Reading a minibinder's interface with an Fe-S-cluster oxidoreductase

Our starting design is a 72-residue minibinder that rests its third strand and its second and third helices against an Fe-S-cluster oxidoreductase. Every structure and effect here comes from comparing computed models, and nothing is measured.

Target: MIDLELFRQKSSSEYPGNRKLVAKLKLLKGKQLDGKFAEAHEKKFQKIDCLTCANCCKTTSPIFLQTDIERLARVFGMKPSEFIDAYLHRDEVGDYVLNSSPCPFLNADNTCLVYAERPKACREYPHTNRKNMHGILNLTLRNTLVCPAVFEIFQDFGSQYGK

Starting design: SRAEASLRAVADRVERLNPGVRAEFRSGGYVEFYNRRTGKTFRLPAEDMAQNDRYTDEQFDSIAEKILRLLQ

A model of the two together, with the target as the first chain:
């Protein structure tokens, strides 16, 4: 069981150092950065069980692509517009996001009611094993406050690259 | 399979809690829930019941109640 209170305390206290670490990570070549994240991602997700955490489902929203909306609407036997009206709104930058947290599809046991059909963003979250990590370093920094696995990746990088 | 057994456990609870909702098992390994009063549906594949390998009765009840709320 992940102790989310301890995680919040540690991630918050380390955030200024992790912000400085982002500046150092930006200096790496793009493929080098992507490779370092992919390696760290694989190591940490062997150890961290999302069923014991679900903090992202409890506190944030993924972005829903049109293809996600169409797929989920079919799961609920409704038109895409009806799915949007029931569950989503456009945020300040025009992306579709959930109306509220916790996610309406999160079960009490931290499983997802629509796991097989979940948005691409949920499937790929926390986005630490992908191309072009340079483009999302600020998002990834913010995710250190949400996802224990992302926080641990930054802690490992801190020992490797200096904070 | 364990996922199929869990799917049956949820489906049975949904029908017990609201007899106006029908749970129909389909080829391809999923259940389609249909609320006759509202016309709403929801399909739940066995794969989505594989996330947890030790569901309690309370967890099955909670999932069934969520499905019913979504079908209202």
């Amino acid at each position: 069981m992940i102790d989310l209170e301890l995680f919040r305390q540690k991630s918050s206290s380390e955030y200024p150092g992790n912000r400085k670490l982002v500046a150092k990570l930006k200096l790496l070549k793009g493929k080098q950065l992507d490779g370092k994240f992919a390696e760290a991602h694989e190591k940490k997700f062997q150890k961290i069980d999302c069923l014991t955490c679900a903090n992202c489902c409890k506190t944030t929203s993924p972005i829903f692509l049109q293809t996600d909306i169409e797929r989920l609407a079919r799961v609920f036997g409704m038109k895409p517009s009806e799915f949007i009206d029931a569950y989503l709104h456009r945020d300040e930058v025009g992306d579709y996001v959930l109306n509220s947290s916790p996610c309406p599809f999160l079960n009490a046991d931290n499983t997802c009611l629509v796991y097989a059909e979940r948005p691409k963003a949920c499937r790929e979250y926390p986005h630490t094993n992908r191309k072009n990590m340079h483009g999302i370093l600020n998002l990834t920094l913010r995710n250190t406050l949400v996802c224990p696995a992302v926080f641990e990746i930054f802690q490992d990088f801190g020992s490797q690259y200096g904070k | 399979s364990r996922a199929e057994a869990s799917l049956r456990a949820v489906a049975d609870r949904v029908e017990r809690l609201n007899p106006g909702v029908r749970a129909e098992f389909r080829s391809g390994g999923y259940v389609e829930f249909y609320n006759r009063r509202t016309g709403k549906t929801f399909r739940l594949p066995a794969e989505d019941m594989a996330q947890n390998d030790r569901y309690t009765d309370e967890q099955f009840d909670s999932i069934a109640e969520k499905i019913l709320r979504l079908l209202q």

The binder's strand meets the target helix carrying Val75 and Phe76, while its two helices lie along a target loop running from Pro104 to Glu117. Mutations are always in the binder, and each design is built on and compared with the current lead, initially this one.

Problem: Binder Arg54, in a loop, has no steady target contact. Does p.Arg54Asn weaken or strengthen the predicted grip?

Solution: Neither, it is essentially unchanged. Asparagine is just as detached, and the starting design stays.

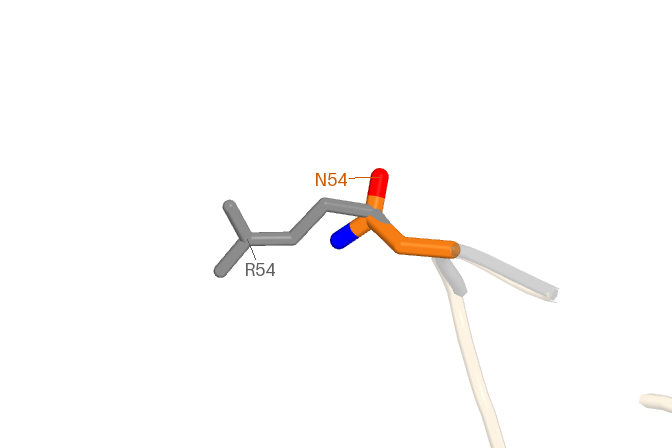
At p.Arg54Asn no target residue is near enough to draw; close-ups show old side chains in gray, new ones in orange and target residues in blue. These views use one predicted model apiece and draw its polar contacts as dashes; the text follows the consensus of the predictions, so the two can differ.

Problem: Binder Phe42 packs against target Val75, Phe76, Leu113 and Val114, and Arg43 shares a backbone hydrogen bond with Val75. Does p.Phe42Ile with p.Arg43Val reduce predicted binding?

Solution: Yes, sharply. The model cannot place the binder reliably. Isoleucine may underfill the hydrophobic patch, but either mutation could be responsible.

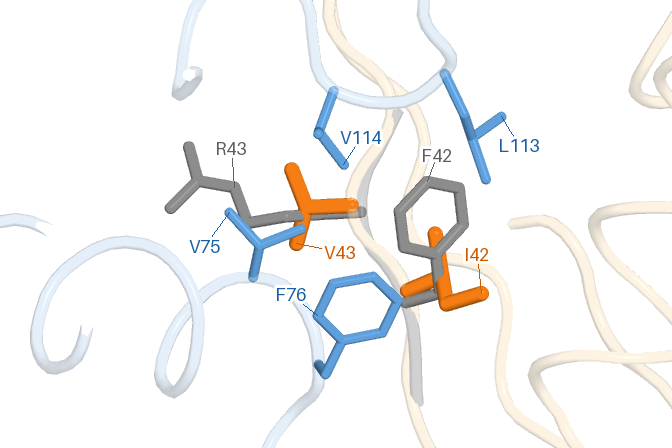
The p.Phe42Ile and p.Arg43Val sites, with target Val75, Phe76, Leu113 and Val114.

Problem: Binder Asp48 lies against target Tyr115 and Ala116 and hydrogen-bonds to their backbone, while Arg54 is free. Would you expect p.Asp48Ser with p.Arg54Asn to destabilise the complex?

Solution: No, the complex is predicted to be more stable, and this becomes the current lead. Ser48 keeps both hydrogen bonds with less packing. Binder Pro45 gains target Glu117, while Leu70 loses Tyr87. Since p.Arg54Asn alone was neutral, serine probably deserves the credit, perhaps by bonding without pressing a charge against the loop.

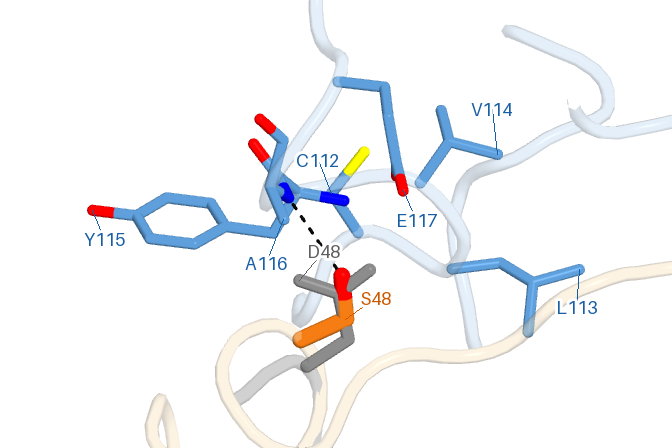
A close-up of p.Asp48Ser with target residues Cys112 through Glu117.

Problem: Binder Glu4, in the first helix, makes no lasting target contact. Does p.Glu4Leu affect predicted binding?

Solution: It doesn't appear to. Leucine finds nothing on the target to pack against, and is not kept.

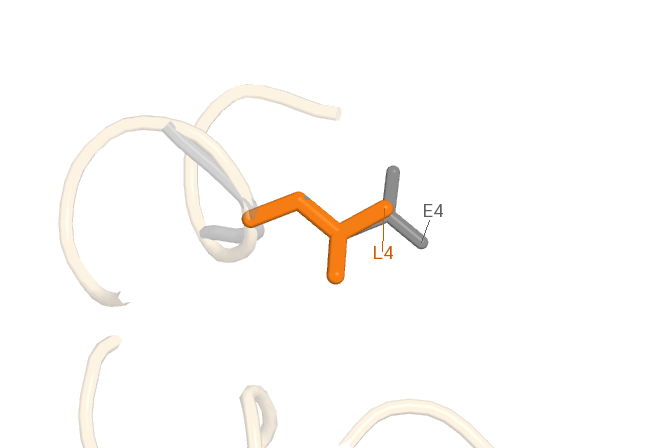
The p.Glu4Leu site, with no target residue in drawing range.

Problem: Binder Phe42 covers its hydrophobic patch, and Ser48 bonds to the backbone of target Tyr115 and Ala116. Is the p.Phe42Leu, p.Ser48Gln variant a weaker or stronger partner?

Solution: Much weaker, the model predicts. Leu42 retains target Val75 and Phe76 but loses Leu113 and Val114. Gln48 bonds to the backbone of target Cys112, Leu113 and Ala116, and binder Asn52 loses its bond to Asp109. Lost aromatic packing or a displaced helix could outweigh the new contacts, but the mutations cannot be separated.

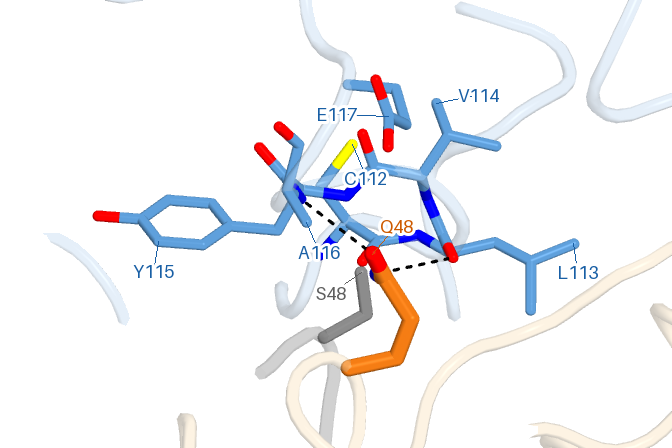
The p.Ser48Gln mutation beside target residues Cys112 through Glu117.

Problem: Binder Gln51 touches target Thr111, Cys112 and Tyr115 and bonds to the Cys112 backbone, while Ile63 touches Asn107. Does p.Gln51Tyr with p.Ile63Gln loosen or tighten the modelled grip?

Solution: It loosens it greatly. No trustworthy pose emerges, and this design alone cannot assign the blame.

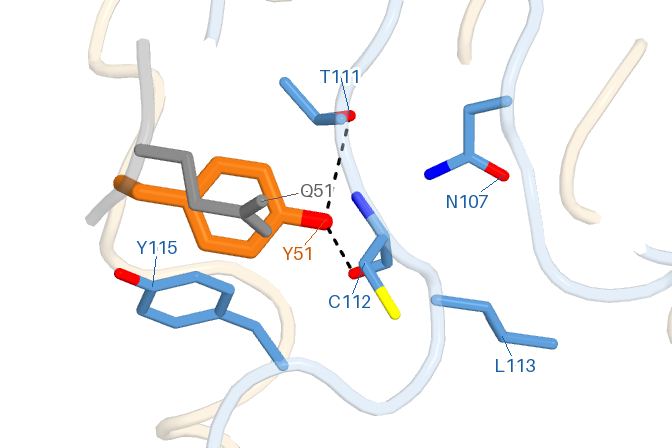
A view of p.Gln51Tyr with target Asn107, Thr111, Cys112, Leu113 and Tyr115.

Problem: Binder Lys66 bonds to the backbone of target Pro104 and Leu106 and rests on Leu113. Does p.Lys66Arg reduce predicted binding?

Solution: Yes, it does. Arginine keeps those contacts, but binder Ile63 loses target Asn107. The broader charged tip may fit less neatly, though the contacts explain little.

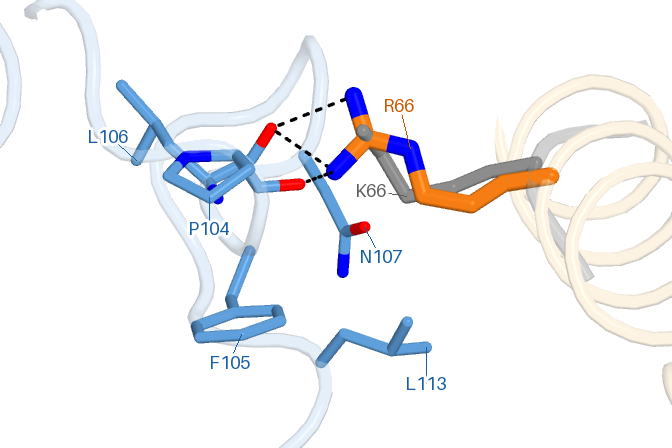
The p.Lys66Arg site near target Pro104, Leu106 and Leu113.

Problem: Binder Gln51, as before, bonds to target Cys112 and touches Thr111 and Tyr115. Would you expect p.Gln51Tyr alone to destabilise the complex?

Solution: Yes, the predicted loss is large. Tyrosine holds only target Tyr115, suggesting that a rigid ring cannot replace glutamine's flexible reach to the backbone. This mutation could account for the earlier paired result by itself.

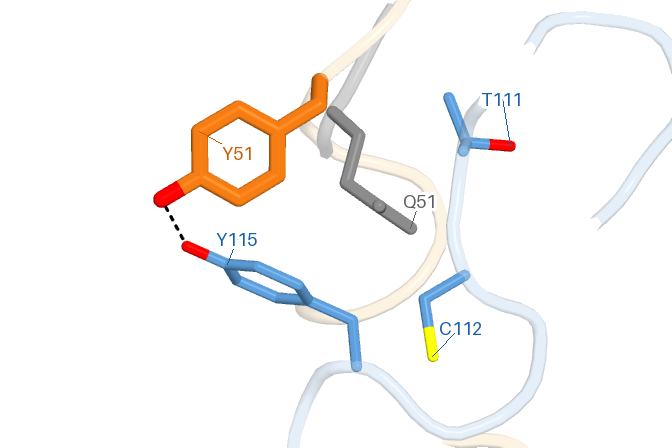
The single p.Gln51Tyr mutation with target Thr111, Cys112 and Tyr115.

Problem: Binder Leu44 grazes target Leu113, and Ile67 packs against it. Does p.Leu44Tyr with p.Ile67Phe affect binding?

Solution: It seems to: predicted binding weakens severely. The binder's position becomes uncertain. Either ring, or both, may crowd the space around target Leu113.

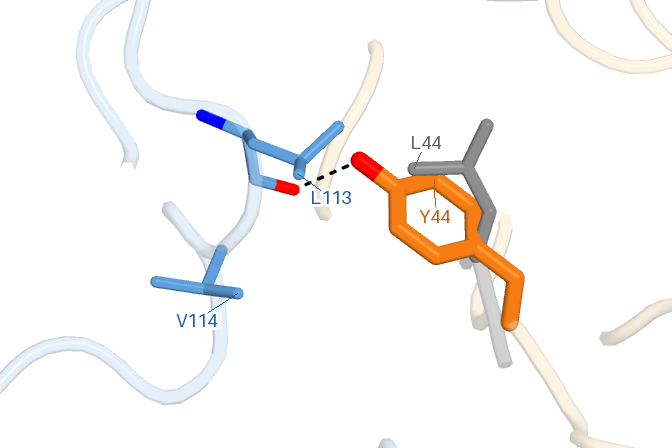
A close-up of p.Leu44Tyr with target Leu113 and Val114.

Problem: Binder Asn52, in a loop, hydrogen-bonds to target Asp109. Is the p.Asn52Arg variant a weaker or stronger partner?

Solution: Stronger, by prediction, and it becomes the current lead. Arginine forms a salt bridge with target Asp109, bonds to its backbone, and packs against it and the target's Leu51 and Thr111. Length and positive charge probably both help.

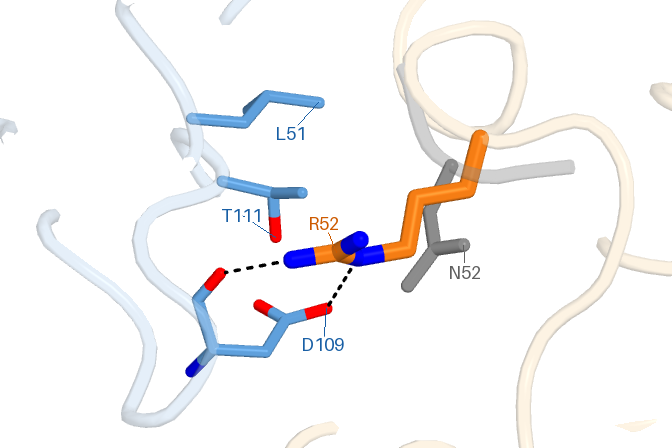
The p.Asn52Arg site among target Leu51, Asp109 and Thr111.

Problem: Binder Pro45, on the third strand, sits against target Ala116. Does p.Pro45Ala weaken or strengthen the predicted grip?

Solution: It strengthens it, giving a new current lead. Alanine only brushes target Ala116 and Glu117, but binder Arg43, Ser48 and Gln51 gain packing on Val75, Tyr115 and Cys112 respectively. Removing proline's ring may let these neighbours settle closer.

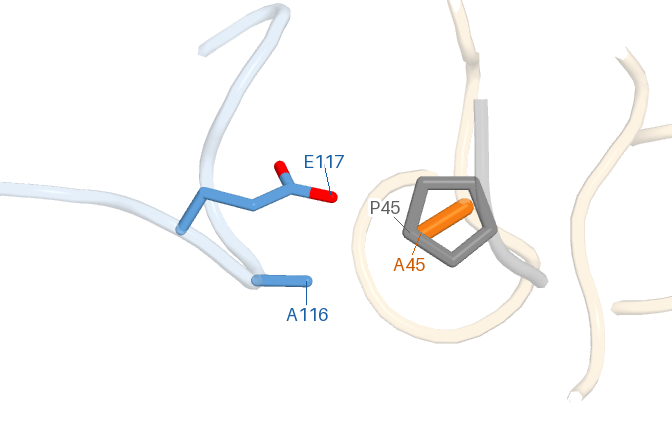
A view of p.Pro45Ala beside target Ala116 and Glu117.

Problem: Binder Arg52 pairs with target Asp109 and touches the target's Leu51 and Thr111. Does p.Arg52Glu reduce predicted binding?

Solution: Yes, it reduces it. Glutamate merely skims target Leu51, and a new bond from binder Gln59 to Asp109 does not compensate. Like charges presumably repel, fitting the order arginine, asparagine, glutamate only loosely, as the last two were never directly compared.

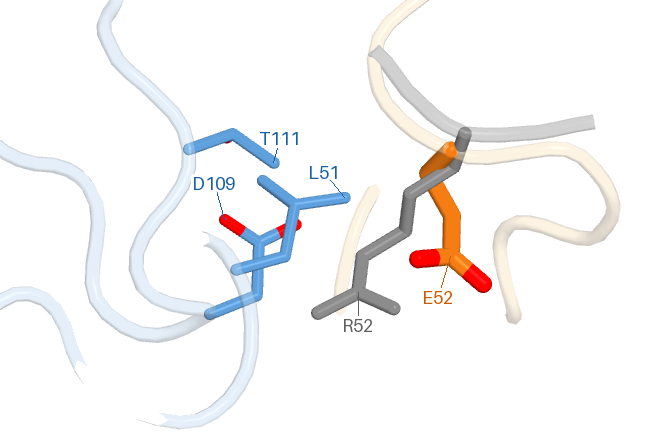
The p.Arg52Glu site with target Leu51, Asp109 and Thr111.

Problem: Binder Glu47 lies on target Ala116, and Ile67 on Leu113. Would you expect p.Glu47Leu with p.Ile67Trp to destabilise the complex?

Solution: Yes, heavily, according to the model, which finds no dependable pose. Crowding at binder position 67 would fit both aromatic replacements, but neither was tried alone.

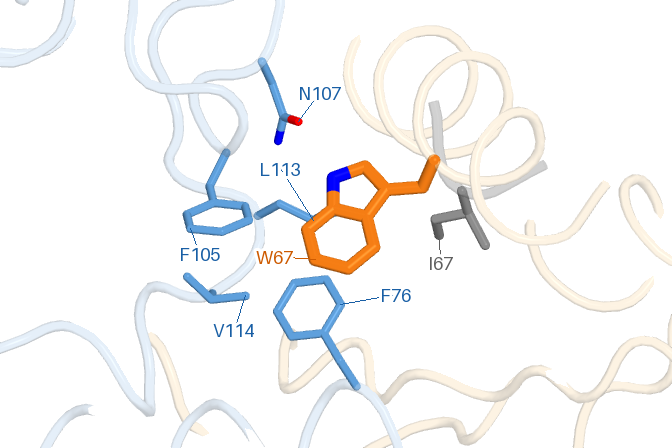
The p.Ile67Trp variant laid onto the earlier design's pose, with target Phe76, Phe105, Asn107, Leu113 and Val114.

Problem: Binder Tyr34, on the second strand, has no stable target contact. Does p.Tyr34Arg affect predicted binding?

Solution: Apparently not. Arginine also stays clear, and binder Gln51 loses its packing on target Cys112 at no evident cost. The current lead stands.

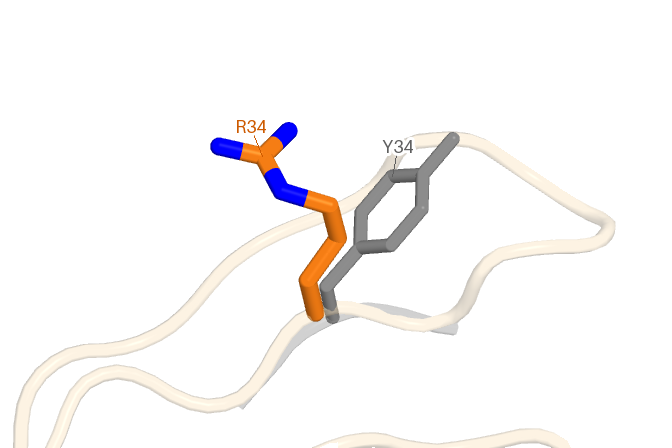
The p.Tyr34Arg site, too far from the target for any of its residues to be drawn.

Problem: Binder Leu17, in the first helix, sits away from the interface. Is the p.Leu17Lys variant a weaker or stronger partner?

Solution: Neither, the prediction suggests. The added charge finds no target partner and is not carried forward.

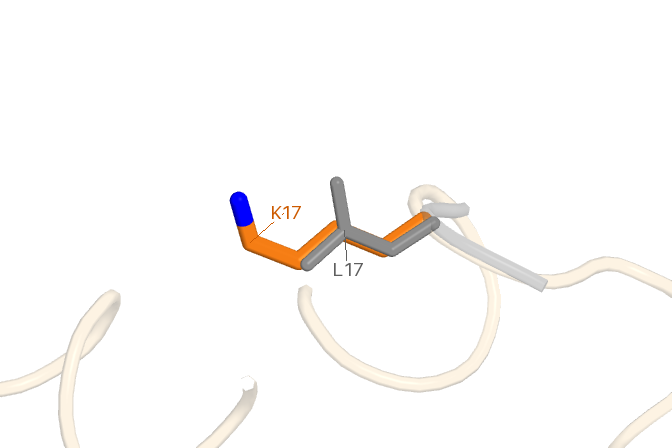
A close-up of p.Leu17Lys, with no target residue near enough to show.

Problem: Binder Asn18, in a loop, makes no steady target contact. Does p.Asn18Asp loosen or tighten the modelled grip?

Solution: Neither. Aspartate likewise stays off the target, so the current lead remains.

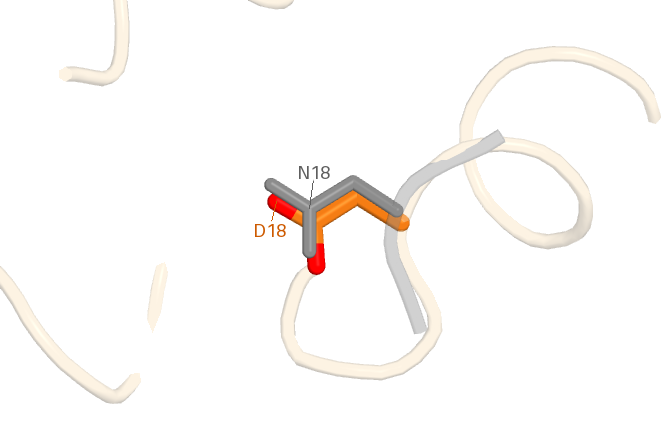
The p.Asn18Asp site, without any target residue in range.

Problem: Binder Glu65, in the third helix, has no lasting hold on the target. Does p.Glu65Asp reduce predicted binding?

Solution: No, it holds about level. Aspartate makes no contact either, and although binder Lys66 slips off target Phe105, little changes. The mutation is not kept.

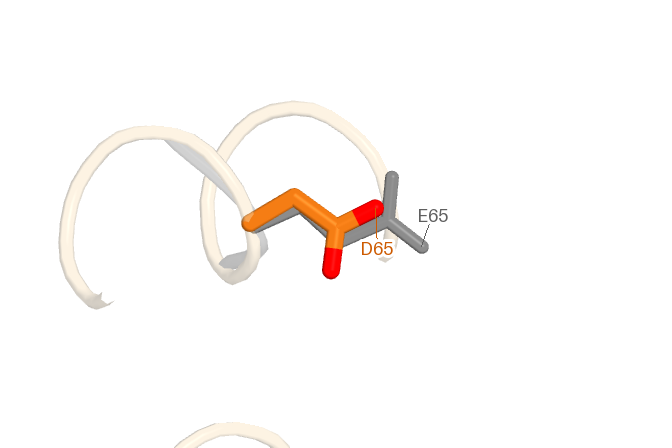
A view of p.Glu65Asp, with no target residue close enough to draw.

The best design carries p.Pro45Ala, p.Asp48Ser, p.Asn52Arg and p.Arg54Asn, the last probably a passenger. It is predicted to bind far better than the start, with a confidently modelled interface.

Final design: SRAEASLRAVADRVERLNPGVRAEFRSGGYVEFYNRRTGKTFRLAAESMAQRDNYTDEQFDSIAEKILRLLQ

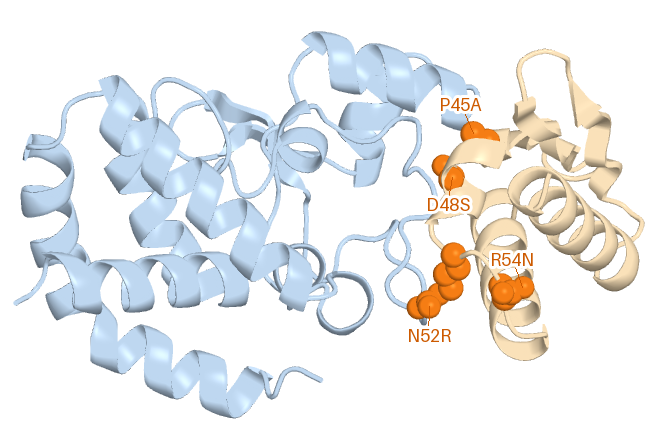
The whole final complex, with the target pale blue, the binder pale orange and side chains that differ from the start as orange spheres.

The predictions favor a binder that combines hydrophobic packing with hydrogen bonds to the target's backbone. Binder Phe42 covers target Val75, Phe76, Leu113 and Val114, supported by aliphatic Ile67 and Leu70 and the backbone bond from Arg43. Along the target loop, the binder does best with a small serine at 48, glutamine at 51 and lysine at 66, all bonding to backbone. Alanine is preferred to proline at binder position 45, and a long, positive arginine at 52 suits target Asp109.

The models argue against tyrosine at binder position 51, glutamate at 52 and arginine at 66. Shrinking binder Phe42 or putting aromatics at 44 or 67 also looks risky, though that evidence comes only from paired mutations. Changes at positions that never reach the target offer no predicted gain.